# An Antibody Fv Against the Endoribonuclease Cas2

The target is the CRISPR-associated endoribonuclease Cas2 from Bacillaceae; the binder is an antibody Fv with a heavy and a light chain.

Target sequence: MRSEMLQRKYYLICYDIENTKKRNKLAKWLLNYGIRVQKSVFEAYLSERDLEEMMQGAKPFIENGDSLRVYELTSEAYRNKRVIGEQLDYLPWENVII

Starting design: VH: QVQLKESGPGLVAPSQSLSITCTVSGFSLDQVSVHWVRQPPGKGLEWLGMMKNFNRRHYNSALKSRLSISKDNSKSQVFLKMNSLQTDDTAMYYCASDLSGDDYIIAYWGQGTSVTVSS VL: DIVMTQSPSSLAMSVGQKVTMNCKSSQSLYTSFYGANLLAWYQQKPGQSPKLLIYFASNRFSGVPDRFIGSGSGTDFTLTISSVEAEDLADYFCQQDGSSSYTFGGGTKVEIK

This is the structural model for those sequences.
């Protein structure tokens, strides 16, 4: 009976920002919310409240022609990802046991 | 289940700095938020601040200028630093965590570490 | 900052009696974002760390006996112990969650006669 918005979920955050200074500031902002897994891709583990906070803080860095996309992942989808090449840090996907 | 244990200096002289370590087990620090709460002898609870999962930090506004919270993920440790101690900073200091996966609910408390500020 | 005010500061009851204590916030704790009042109650027995009793104003945490009943909304909240037991000797604190700021009430001491 806990709200789904209370529970943290996995997110894939992808952005395409042309201005280098704003792109770097956005990346710095996103480090407060998740891990950088590629140059313009973050993985995050956030409640709905924290996700909204992240998106609001990202808005100043988004100009005409830029985009930021957020995809919610199930725990299964996140756990089952496959990697070729350099293995980066993982978010905790294991059991939230209450 | 999250388990937390505080480790601190016990006795500190006035005007010095306090450093306390919270060791968290059962979950990675990126899964939980960690709070610092103190309790002067015979008095109530005072929230000092928090490290949300990852790097977001928030502080009690009245104490913000004297507080710093940091962490070391590799050691599963969260650190509280408080500067310019006075005798009224004498208290039991607790770390506490939310439920893993939940944003709101502070559910697990350490046993506390006693800090006395005395000349 | 949200101010949390608890009353009474202390009370003494005999085993089996109903205990009622109140918590008032300076601002509404209801948020449509969660559809809930962000108010928790904690029990602290002598010499022990606080323990969570109630979250979202009325939900008992795992392992908390049915005699602990949280109620209220907005700015006015109540913790009731329907039939107090000797082991309920403790201080009780309410607490609000402001996402980036947390505030405890001053506490209510419950003594058993």
């Amino acid at each position: 009976m806990r709200s789904e918005m209370l529970q943290r979920k996995y997110y894939l955050i992808c952005y395409d920002i042309e201005n280098t200074k704003k792109r770097n500031k956005l990346a710095k902002w996103l480090l407060n919310y998740g891990i950088r897994v590629q140059k313009s891709v973050f993985e995050a583990y956030l409640s709905e409240r924290d996700l909204e906070e992240m998106m609001q803080g990202a808005k100043p860095f988004i100009e005409n022609g830029d985009s930021l996309r957020v995809y919610e992942l199930t725990s299964e989808a996140y756990r089952n990802k496959r990697v070729i090449g350099e293995q980066l840090d993982y978010l905790p996907w294991e059991n939230v046991i209450i | 289940q999250v388990q937390l244990k505080e480790s601190g200096p016990g006795l500190v002289a006035p005007s010095q700095s306090l450093s306390i370590t919270c060791t968290v087990s059962g979950f990675s620090l990126d899964q939980v938020s960690v709070h610092w709460v103190r309790q002067p002898p015979g008095k109530g609870l005072e929230w000092l601040g928090m490290m949300k999962n990852f790097n977001r930090r928030h502080y009690n506004s009245a104490l913000k200028s004297r507080l710093s919270i940091s962490k070391d993920n590799s050691k599963s440790q969260v650190f509280l630093k408080m500067n310019s101690l006075q005798t009224d900073d004498t208290a039991m200091y607790y770390c506490a965590s939310d439920l893993s996966g939940d944003d709101y609910i502070i559910a697990y408390w350490g046993q506390g570490t006693s800090v006395t500020v005395s000349s | 900052d949200i101010v949390m005010t608890q009353s009474p500061s202390s009370l003494a009851m005999s085993v089996g009696q109903k205990v009622t204590m109140n918590c008032k916030s300076s601002q509404s704790l209801y948020t449509s974002f969660y559809g809930a009042n962000l108010l928790a109650w904690y029990q602290q027995k002598p010499g022990q760390s606080p323990k969570l009793l109630i979250y979202f104003a009325s939900n008992r945490f795992s392992g908390v006996p049915d005699r602990f009943i949280g109620s209220g909304s907005g700015t006015d909240f109540t913790l009731t112990i329907s039939s107090v037991e000797a082991e309920d000797l403790a201080d009780y604190f309410c607490q609000q969650d402001g996402s980036s700021s947390y505030t405890f009430g001053g506490g209510t001491k419950v003594e058993i006669k």

Nothing here was measured in a laboratory: the structures and the effect called for each change are both computed. Residues are numbered sequentially along each chain shown.

## 1. Heavy Asp102Trp, light Asp97Gln, light Ser99Gln

The first variant is built on the starting design, which serves as the first running best. It carries heavy Asp102Trp in CDR-H3 with light Asp97Gln and Ser99Gln in CDR-L3. The combination is expected to hurt, and the starting design stays in place. Before the change, heavy Asp102 forms a salt bridge with the target's Arg2, packs against Arg2 and Leu6, and hydrogen-bonds through its backbone to Arg8. Light Asp97 forms a salt bridge with the target's Arg49, and light Ser99 packs on that same arginine. The model gives no dependable placement for the three new side chains. A likely reason is charge: neither tryptophan nor glutamine can replace an aspartate facing an arginine.

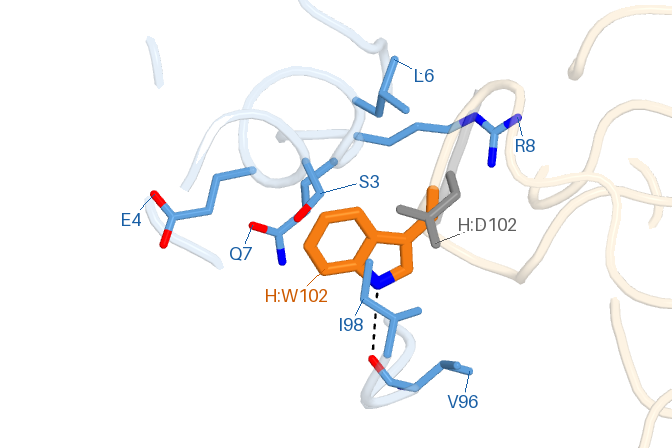
Heavy Asp102Trp, with the old side chain in gray, the new one in orange and target residues including Leu6 and Arg8 in blue. Throughout, dashed lines are the polar contacts of just the one model drawn; the text follows the consensus of the predictions, so the two can differ.

## 2. Heavy Phe54Asp, heavy Tyr104Glu

This variant puts acids at two aromatic positions, heavy Phe54Asp in CDR-H2 and heavy Tyr104Glu in CDR-H3. It comes out behind in the prediction, so the starting design remains the running best. Phe54 had packed on the target's Tyr33 and Gly34, and Tyr104 on its Leu6. Where the two acids would sit is not resolved with any confidence. The loss may reflect charged groups replacing nonpolar ring contacts, though the pair was tested together and neither mutation can be blamed alone.

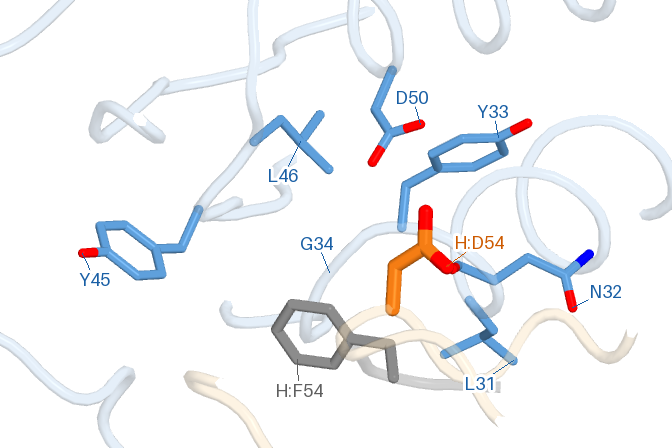
Heavy Phe54Asp laid onto the earlier design's pose, near the target's Tyr33 and Gly34.

## 3. Heavy Phe27Tyr, heavy Leu99Ile, light Phe33Trp

Here three side chains are exchanged for related ones: heavy Phe27Tyr in CDR-H1, heavy Leu99Ile in CDR-H3 and light Phe33Trp in CDR-L1. The calculation disfavors the set, and the running best does not change. Heavy Phe27 makes no steady contact with the target, and heavy Leu99 only grazes its Arg2 and Arg8. Light Phe33 is the engaged one, packing on the target's Met5, Glu48, Arg49 and Glu52. The new side chains have no reliable modelled position, and the old contacts do not explain why such conservative swaps should cost anything.

## 4. Heavy Phe27Trp, heavy Asn53Pro

The next variant joins heavy Phe27Trp in CDR-H1 to heavy Asn53Pro in CDR-H2. It is predicted to be harmful, and the starting design is kept. Phe27 again has no steady target contact to lose. Asn53 does: it packs on the target's Arg8, and its side chain hydrogen-bonds to the backbone of Tyr45. The model cannot place the replacements with assurance. Proline's side chain has no polar group to renew that hydrogen bond, which may account for part of the loss.

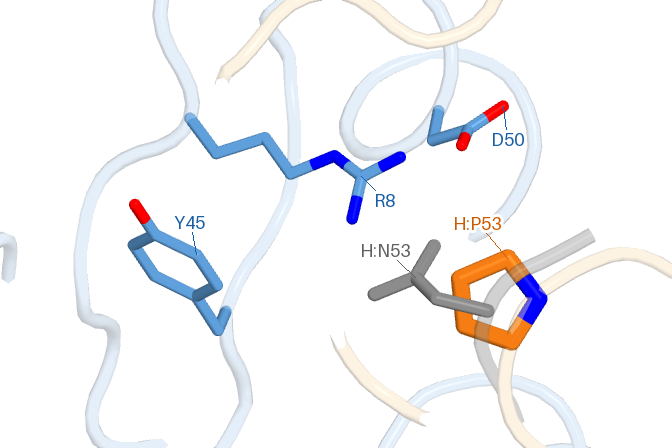
Heavy Asn53Pro near the target's Arg8, Tyr45 and Asp50.

## 5. Heavy Asn53Tyr, heavy Arg56Ala, light Asp97Ser

This variant combines heavy Asn53Tyr and Arg56Ala, both in CDR-H2, with light Asp97Ser in CDR-L3. The result is a predicted loss, and the starting design is still the running best. Arg56 had been well used, with a salt bridge to the target's Asp50, packing on Asn32 and Tyr33, and a side-chain hydrogen bond to the backbone of Asn32. Light Asp97 held its salt bridge with the target's Arg49. No trustworthy pose emerges for the new residues. Alanine and serine are both uncharged, so the loss of two salt bridges is a plausible cause; the part played by Tyr53 cannot be separated.

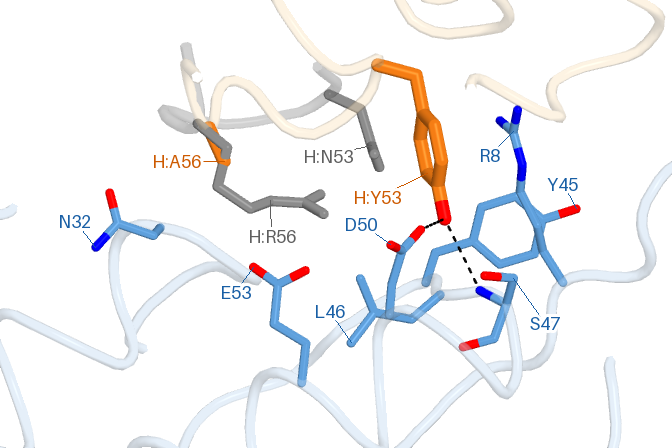
Heavy Asn53Tyr and Arg56Ala near target residues including Arg8, Asn32 and Asp50.

## 6. Heavy Asn53Tyr, light Phe33Lys

Heavy Asn53Tyr returns, now paired with light Phe33Lys in CDR-L1. The variant is expected to help, and it becomes the running best. Tyr53 packs on the target's Arg8, Leu46 and Asp50, and its side chain hydrogen-bonds to Asp50 and to the backbone of Ser47. Light Lys33 gives up the contacts with Met5 and Arg49 but forms salt bridges with the target's Glu48 and Glu52, a natural match of opposite charges that may contribute to the gain.

The pose also shifts. Heavy Phe54 moves off the target's Gly34 and onto Leu46 and Asp50, and heavy Asn55 gains a backbone-to-backbone hydrogen bond with Asn32. Heavy Ser33 loses its hydrogen bond to Arg8, and Arg56 its bond to the backbone of Asn32. The credit therefore belongs to the pair.

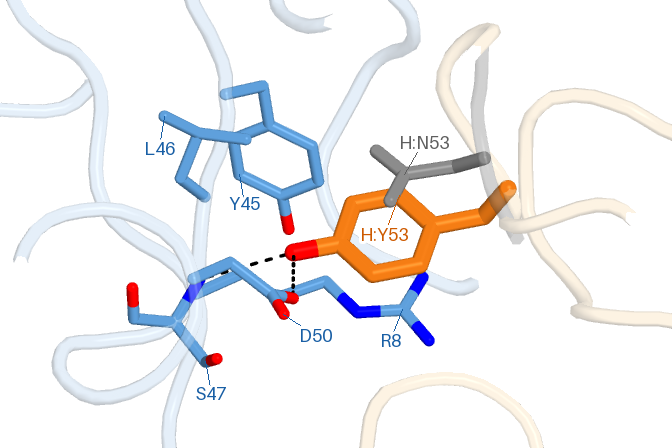
Heavy Asn53Tyr among the target's Arg8, Tyr45, Leu46, Ser47 and Asp50.

## 7. Heavy Tyr53Val, heavy Asn55Asp

Two CDR-H2 residues change in this variant, heavy Tyr53Val and heavy Asn55Asp. The predicted loss is large, and the running best keeps Tyr53 and Asn55. Tyr53 had its packing and hydrogen bonds around the target's Asp50 and Ser47. Asn55 packed on Asn32, shared a backbone-to-backbone hydrogen bond with it, and reached the backbone of Leu31 through its side chain. The variant's own contacts are too uncertain to read. Valine has no polar group to replace the tyrosine's hydrogen bonds, which probably matters, although Asn55Asp may share the blame.

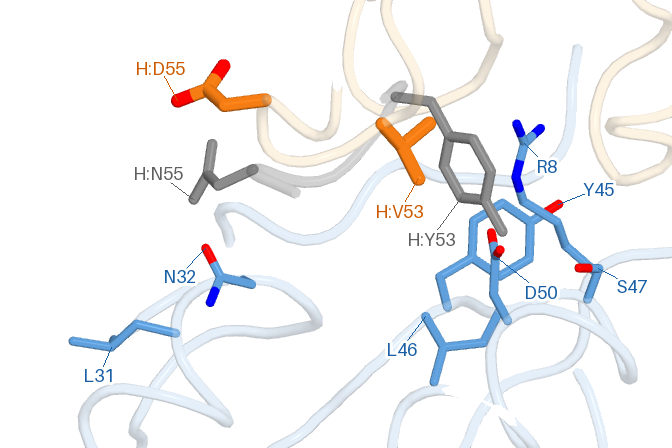
Heavy Tyr53Val and Asn55Asp near target residues including Leu31, Asn32, Ser47 and Asp50.

## 8. Heavy Gln31Glu, light Lys33Thr

Heavy Gln31Glu in CDR-H1 is tested with light Lys33Thr in CDR-L1. The calculation sees almost no difference, and the running best is retained. Glu31 keeps the hydrogen bond that Gln31 made through its backbone to the target's Arg8. Light Thr33 loses both salt bridges but still packs on Glu48 and hydrogen-bonds to Glu52; that polar contact may offset some of the lost charge pairing. Elsewhere, heavy Tyr104 loses its packing and hydrogen bond with the target's Arg49, and light Tyr34 its packing on Met5.

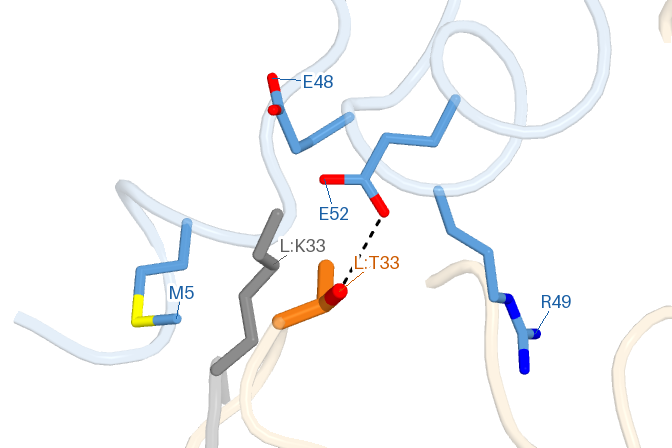
Light Lys33Thr beside the target's Met5, Glu48, Arg49 and Glu52.

## 9. Heavy Gln31Asp, heavy Ser100Asn, light Gly98Tyr

This variant carries heavy Gln31Asp in CDR-H1, heavy Ser100Asn in CDR-H3 and light Gly98Tyr in CDR-L3. It falls far behind in the prediction, and the running best stands. Gln31 had its backbone hydrogen bond to the target's Arg8, Ser100 hydrogen-bonded to Asn95, and light Gly98 only brushed Arg49. None of the new side chains settles into a position worth interpreting. The old contacts do not explain so large a drop, since an acid near Arg8 is compatible in charge.

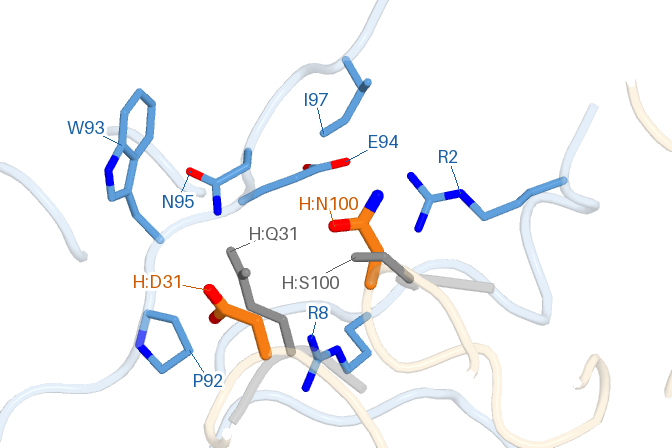
Heavy Gln31Asp and Ser100Asn near target residues including Arg8, Trp93 and Asn95.

## 10. Heavy Asp30Leu, heavy Asn55Arg, light Leu38Phe

The mutations are heavy Asp30Leu in CDR-H1, heavy Asn55Arg in CDR-H2 and light Leu38Phe in CDR-L1. Together they are predicted to be harmless but no improvement, so they are not carried forward. Leu30 packs on the target's Pro92, as Asp30 did. Arg55 keeps the side-chain bond to the backbone of Leu31 and the packing on Asn32, but loses the backbone pairing with Asn32. Light Phe38 now packs on Arg49, which Leu38 had only grazed.

Around them, heavy Tyr53 trades packing on the target's Leu46 for a hydrogen bond to the backbone of Tyr45, light Tyr34 gains packing on Glu48, and heavy Tyr104 loses its hydrogen bond to Arg49. Heavy Lys52 no longer sits close to the like-charged Arg49. Gains and losses may simply balance.

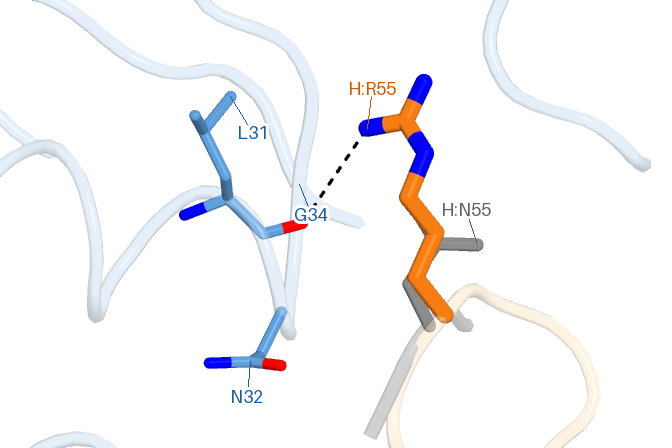
Heavy Asn55Arg near the target's Leu31, Asn32 and Gly34.

## 11. Light Gly35Ala, light Asp97Glu, light Ser99Leu

All three mutations are in the light chain: Gly35Ala in CDR-L1, with Asp97Glu and Ser99Leu in CDR-L3. The prediction is neutral, and the running best is unchanged. Position 35 has no steady target contact before or after. Asp97, which now only skims the target's Arg49, becomes a glutamate without a steady contact, and Leu99 loses the packing Ser99 had on that arginine. Light Phe56 gains packing on Arg2, and Gly98 a backbone hydrogen bond to Arg49, while Tyr34 loses its packing on Leu6 and Arg49. Serine is small, so its contact may have been worth little.

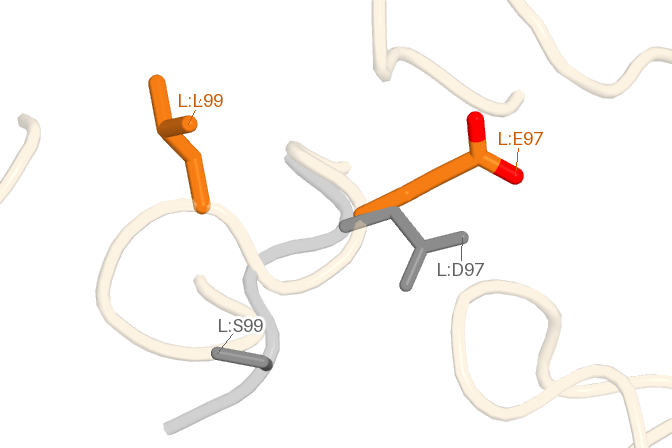
Light Ser99Leu and Asp97Glu, with the old binder laid onto the new pose and no target residue close enough to be drawn.

## 12. Heavy Gln31Asp, heavy Ser100Asn, light Tyr34Phe, light Asp97Ser

Heavy Gln31Asp and Ser100Asn reappear, this time with light Tyr34Phe in CDR-L1 and light Asp97Ser in CDR-L3. A large loss is predicted, and nothing is carried forward. Light Tyr34 had packed on the target's Met5, Leu6 and Arg49, with a side-chain hydrogen bond to the backbone of Arg49. The heavy-chain pair gave up the same contacts with Arg8 and Asn95 as before. Although the new arrangement cannot be trusted in detail, phenylalanine lacks the hydroxyl of tyrosine, so losing that hydrogen bond is one plausible contribution among four mutations.

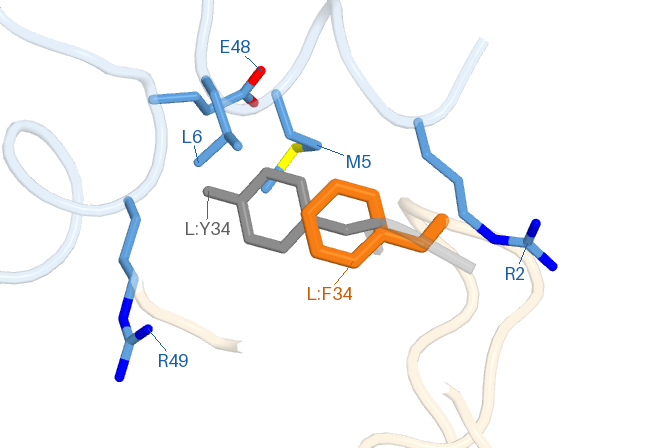
Light Tyr34Phe near target residues including Met5, Leu6 and Arg49.

## 13. Heavy Lys52Ser, light Ser99Lys

A lysine is removed by heavy Lys52Ser in CDR-H2 and another introduced by light Ser99Lys in CDR-L3. The variant is strongly disfavored by the calculation, and the running best is kept. Heavy Lys52 had a salt bridge with the target's Asp50, despite lying close to the like-charged Arg49; light Ser99 packed on Arg49. The new contacts remain undefined. Charge offers a reasonable inference: serine cannot pair with Asp50, and a lysine near Arg49 invites repulsion.

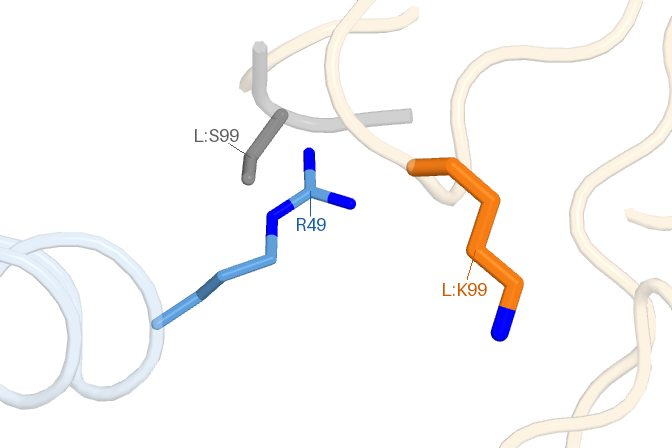
Light Ser99Lys laid onto the earlier design's pose, near the target's Arg49.

## 14. Heavy Asp30Leu, heavy Phe54Thr, heavy Asn55Gln, heavy Gly101Ile

Four heavy-chain mutations come together: Asp30Leu in CDR-H1, Phe54Thr and Asn55Gln in CDR-H2, and Gly101Ile in CDR-H3. They are expected to hurt badly, and the running best survives. Phe54 had packed on the target's Tyr33, Leu46 and Asp50, and Asn55 was bonded to Leu31 and Asn32. Asp30 packed on Pro92, while Gly101 just touched Leu6 and Arg8. The model commits to no clear replacement for these contacts. Threonine puts a polar hydroxyl where a nonpolar ring had packed, which may be part of the problem, but four simultaneous mutations prevent a firm assignment.

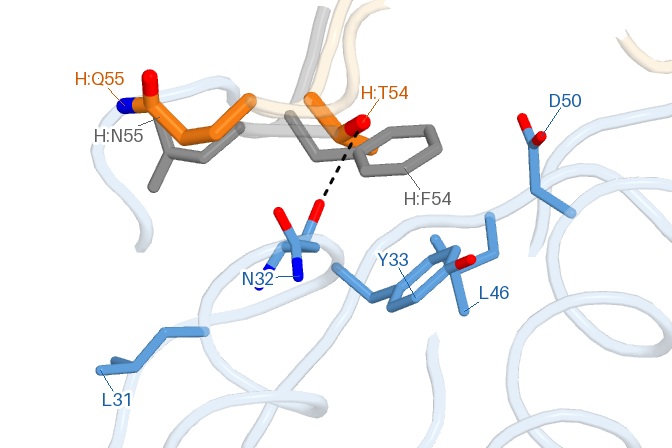
Heavy Phe54Thr and Asn55Gln near target residues including Leu31, Asn32, Tyr33 and Leu46.

## 15. Heavy Asp30Trp, heavy Gly101Gln, heavy Tyr104Glu, light Gly35Glu

This variant has heavy Asp30Trp in CDR-H1, heavy Gly101Gln and Tyr104Glu in CDR-H3, and light Gly35Glu in CDR-L1. It is predicted to be harmful, so the running best holds. Heavy Tyr104 had packed on the target's Leu6 and Arg49 and hydrogen-bonded to Arg49. Asp30 packed on Pro92, Gly101 made only marginal contact, and light Gly35 none that was steady. The new side chains lack a credible pose. Glutamate could suit Arg49 by charge, but it is a poor partner for nonpolar Leu6, which may help explain the loss.

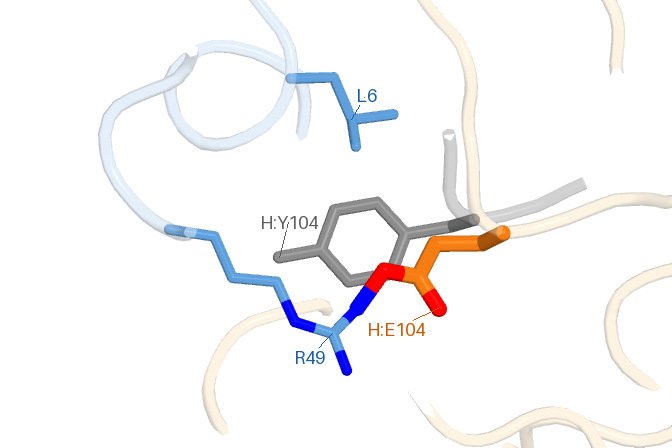
Heavy Tyr104Glu near the target's Leu6 and Arg49.

## 16. Heavy Arg56Met, heavy Gly101Pro

Heavy Arg56Met in CDR-H2 is combined with heavy Gly101Pro in CDR-H3. The pair brings a large predicted loss, and the running best retains Arg56 and Gly101. In the current pose Arg56 packs on the target's Trp29 and Asn32, shares a backbone-to-backbone hydrogen bond with Asn32, hydrogen-bonds to Tyr33 and forms a salt bridge with Glu53. Gly101 is only lightly in contact. The variant's interface is left unresolved. Methionine has no charge to offer Glu53, a likely weakness, though Gly101Pro could also contribute.

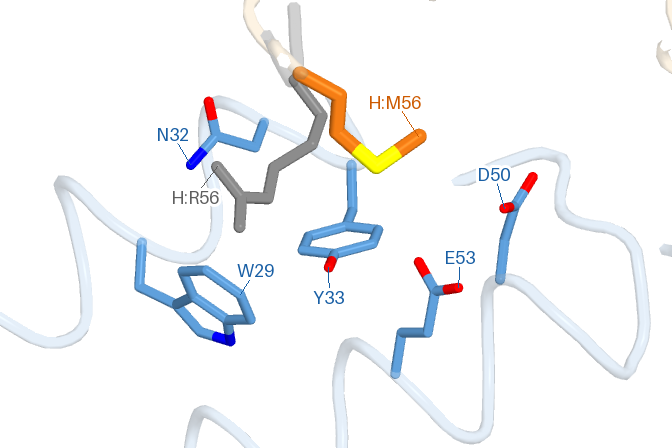
Heavy Arg56Met among the target's Trp29, Asn32, Tyr33, Asp50 and Glu53.

## 17. Heavy Ser33Asn, heavy Phe54Val, heavy Ser100Asn, heavy Gly101Leu

The mutations here are heavy Ser33Asn in CDR-H1, Phe54Val in CDR-H2, and Ser100Asn and Gly101Leu in CDR-H3. The variant comes out ahead in the prediction and becomes the running best. Val54 keeps the packing on the target's Tyr33 but leaves Leu46 and Asp50. Asn100 exchanges the hydrogen bond to Asn95 for a glancing contact with Arg8. Leu101 touches Leu6 and Arg8 as lightly as glycine did, and position 33 still has no steady contact.

Elsewhere, heavy Tyr104 loses its packing on the target's Leu6 and light Ser99 its packing on Arg49, while heavy Lys52 is no longer close to Arg49. Most of these changes are losses, so the contacts do not explain the gain, which belongs to the four mutations as a group.

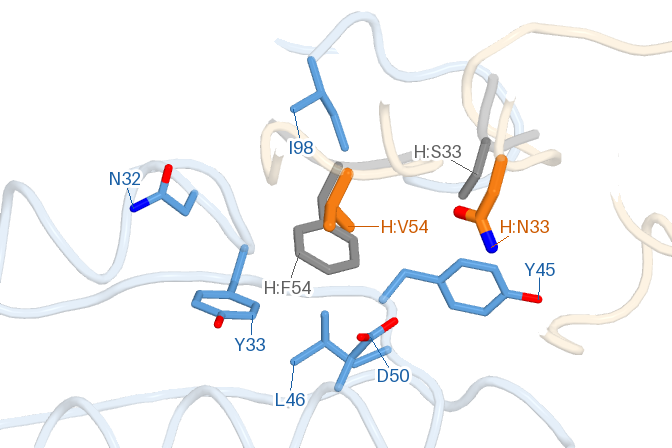
Heavy Phe54Val and Ser33Asn near target residues including Tyr33, Leu46 and Asp50.

## 18. Heavy Asp30Leu, heavy Gln31Asp, heavy Asp103Ala

This variant combines heavy Asp30Leu and Gln31Asp in CDR-H1 with heavy Asp103Ala in CDR-H3. The calculation favors it, and it replaces the running best. Asp30 had only grazed the target's Arg8, Trp93 and Val96; Leu30 packs on Pro92 and Trp93 and hydrogen-bonds through its backbone to Arg8 and Trp93. Asp31 replaces a backbone hydrogen bond to Arg8 with a salt bridge. Position 103 merely skirts Arg49 in either form.

As the pose shifts, heavy Tyr53 moves from the target's Leu46 to Trp93, heavy Leu101 packs on Arg8, and light Tyr34 loses Leu6. A nonpolar residue beside Pro92 and Trp93, with an acid facing Arg8, offers a sensible explanation, but the three mutations are not separated.

This last variant is the overall best, predicted to be far better than the starting design, with moderate confidence in its modelled interface.

Final design: VH: QVQLKESGPGLVAPSQSLSITCTVSGFSLLDVNVHWVRQPPGKGLEWLGMMKYVNRRHYNSALKSRLSISKDNSKSQVFLKMNSLQTDDTAMYYCASDLNLDAYIIAYWGQGTSVTVSS VL: DIVMTQSPSSLAMSVGQKVTMNCKSSQSLYTSKYGANLLAWYQQKPGQSPKLLIYFASNRFSGVPDRFIGSGSGTDFTLTISSVEAEDLADYFCQQDGSSSYTFGGGTKVEIK

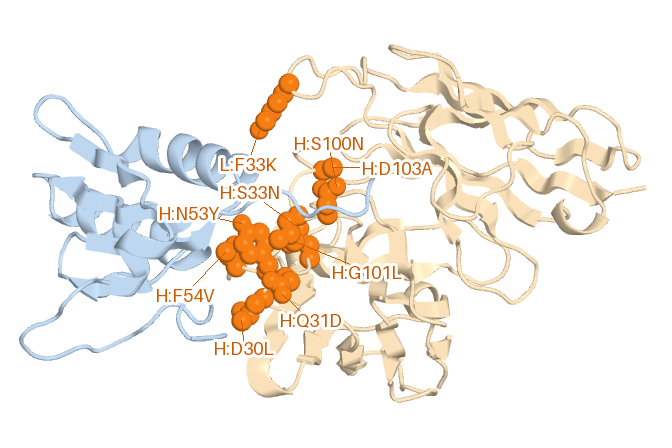
The whole final complex, with the target in pale blue, the binder in pale orange and the side chains that differ from the start as orange spheres.

## What this target wants from a binder

The predictions favor a heavy chain that carries most of the interface, with CDR-H2 at its center. Position 56 should stay arginine: it reaches the target's Trp29, Asn32, Tyr33 and Glu53, and both uncharged replacements sit in losing variants. Position 52 looks best as lysine, facing Asp50 and Glu53. Tyrosine suits position 53, where it can both pack and hydrogen-bond; proline and valine appear only in losing variants. Position 54 seems to want a nonpolar side chain against Tyr33, since valine is accepted while aspartate and threonine accompany losses. Asparagine at 55 is a sound choice, although arginine is tolerated in one combination.

In CDR-H1, leucine at 30 and aspartate at 31 suit Pro92, Trp93 and Arg8 in the final design. Both also occur in losing variants, so their value may depend on what surrounds them. In CDR-H3, tyrosine at 104 is preferable to glutamate, which loses in both combinations tried. Leucine is the only replacement at 101 found in a favored variant; isoleucine, glutamine and proline are not.

The light chain plays a smaller part. A lysine at 33 answers the acidic Glu48 and Glu52, though threonine comes close. The predictions advise against adding positive charge near Arg49 or removing the hydroxyl of Tyr34, but each was tested only alongside other mutations. These are leads for single-mutation tests, not settled rules.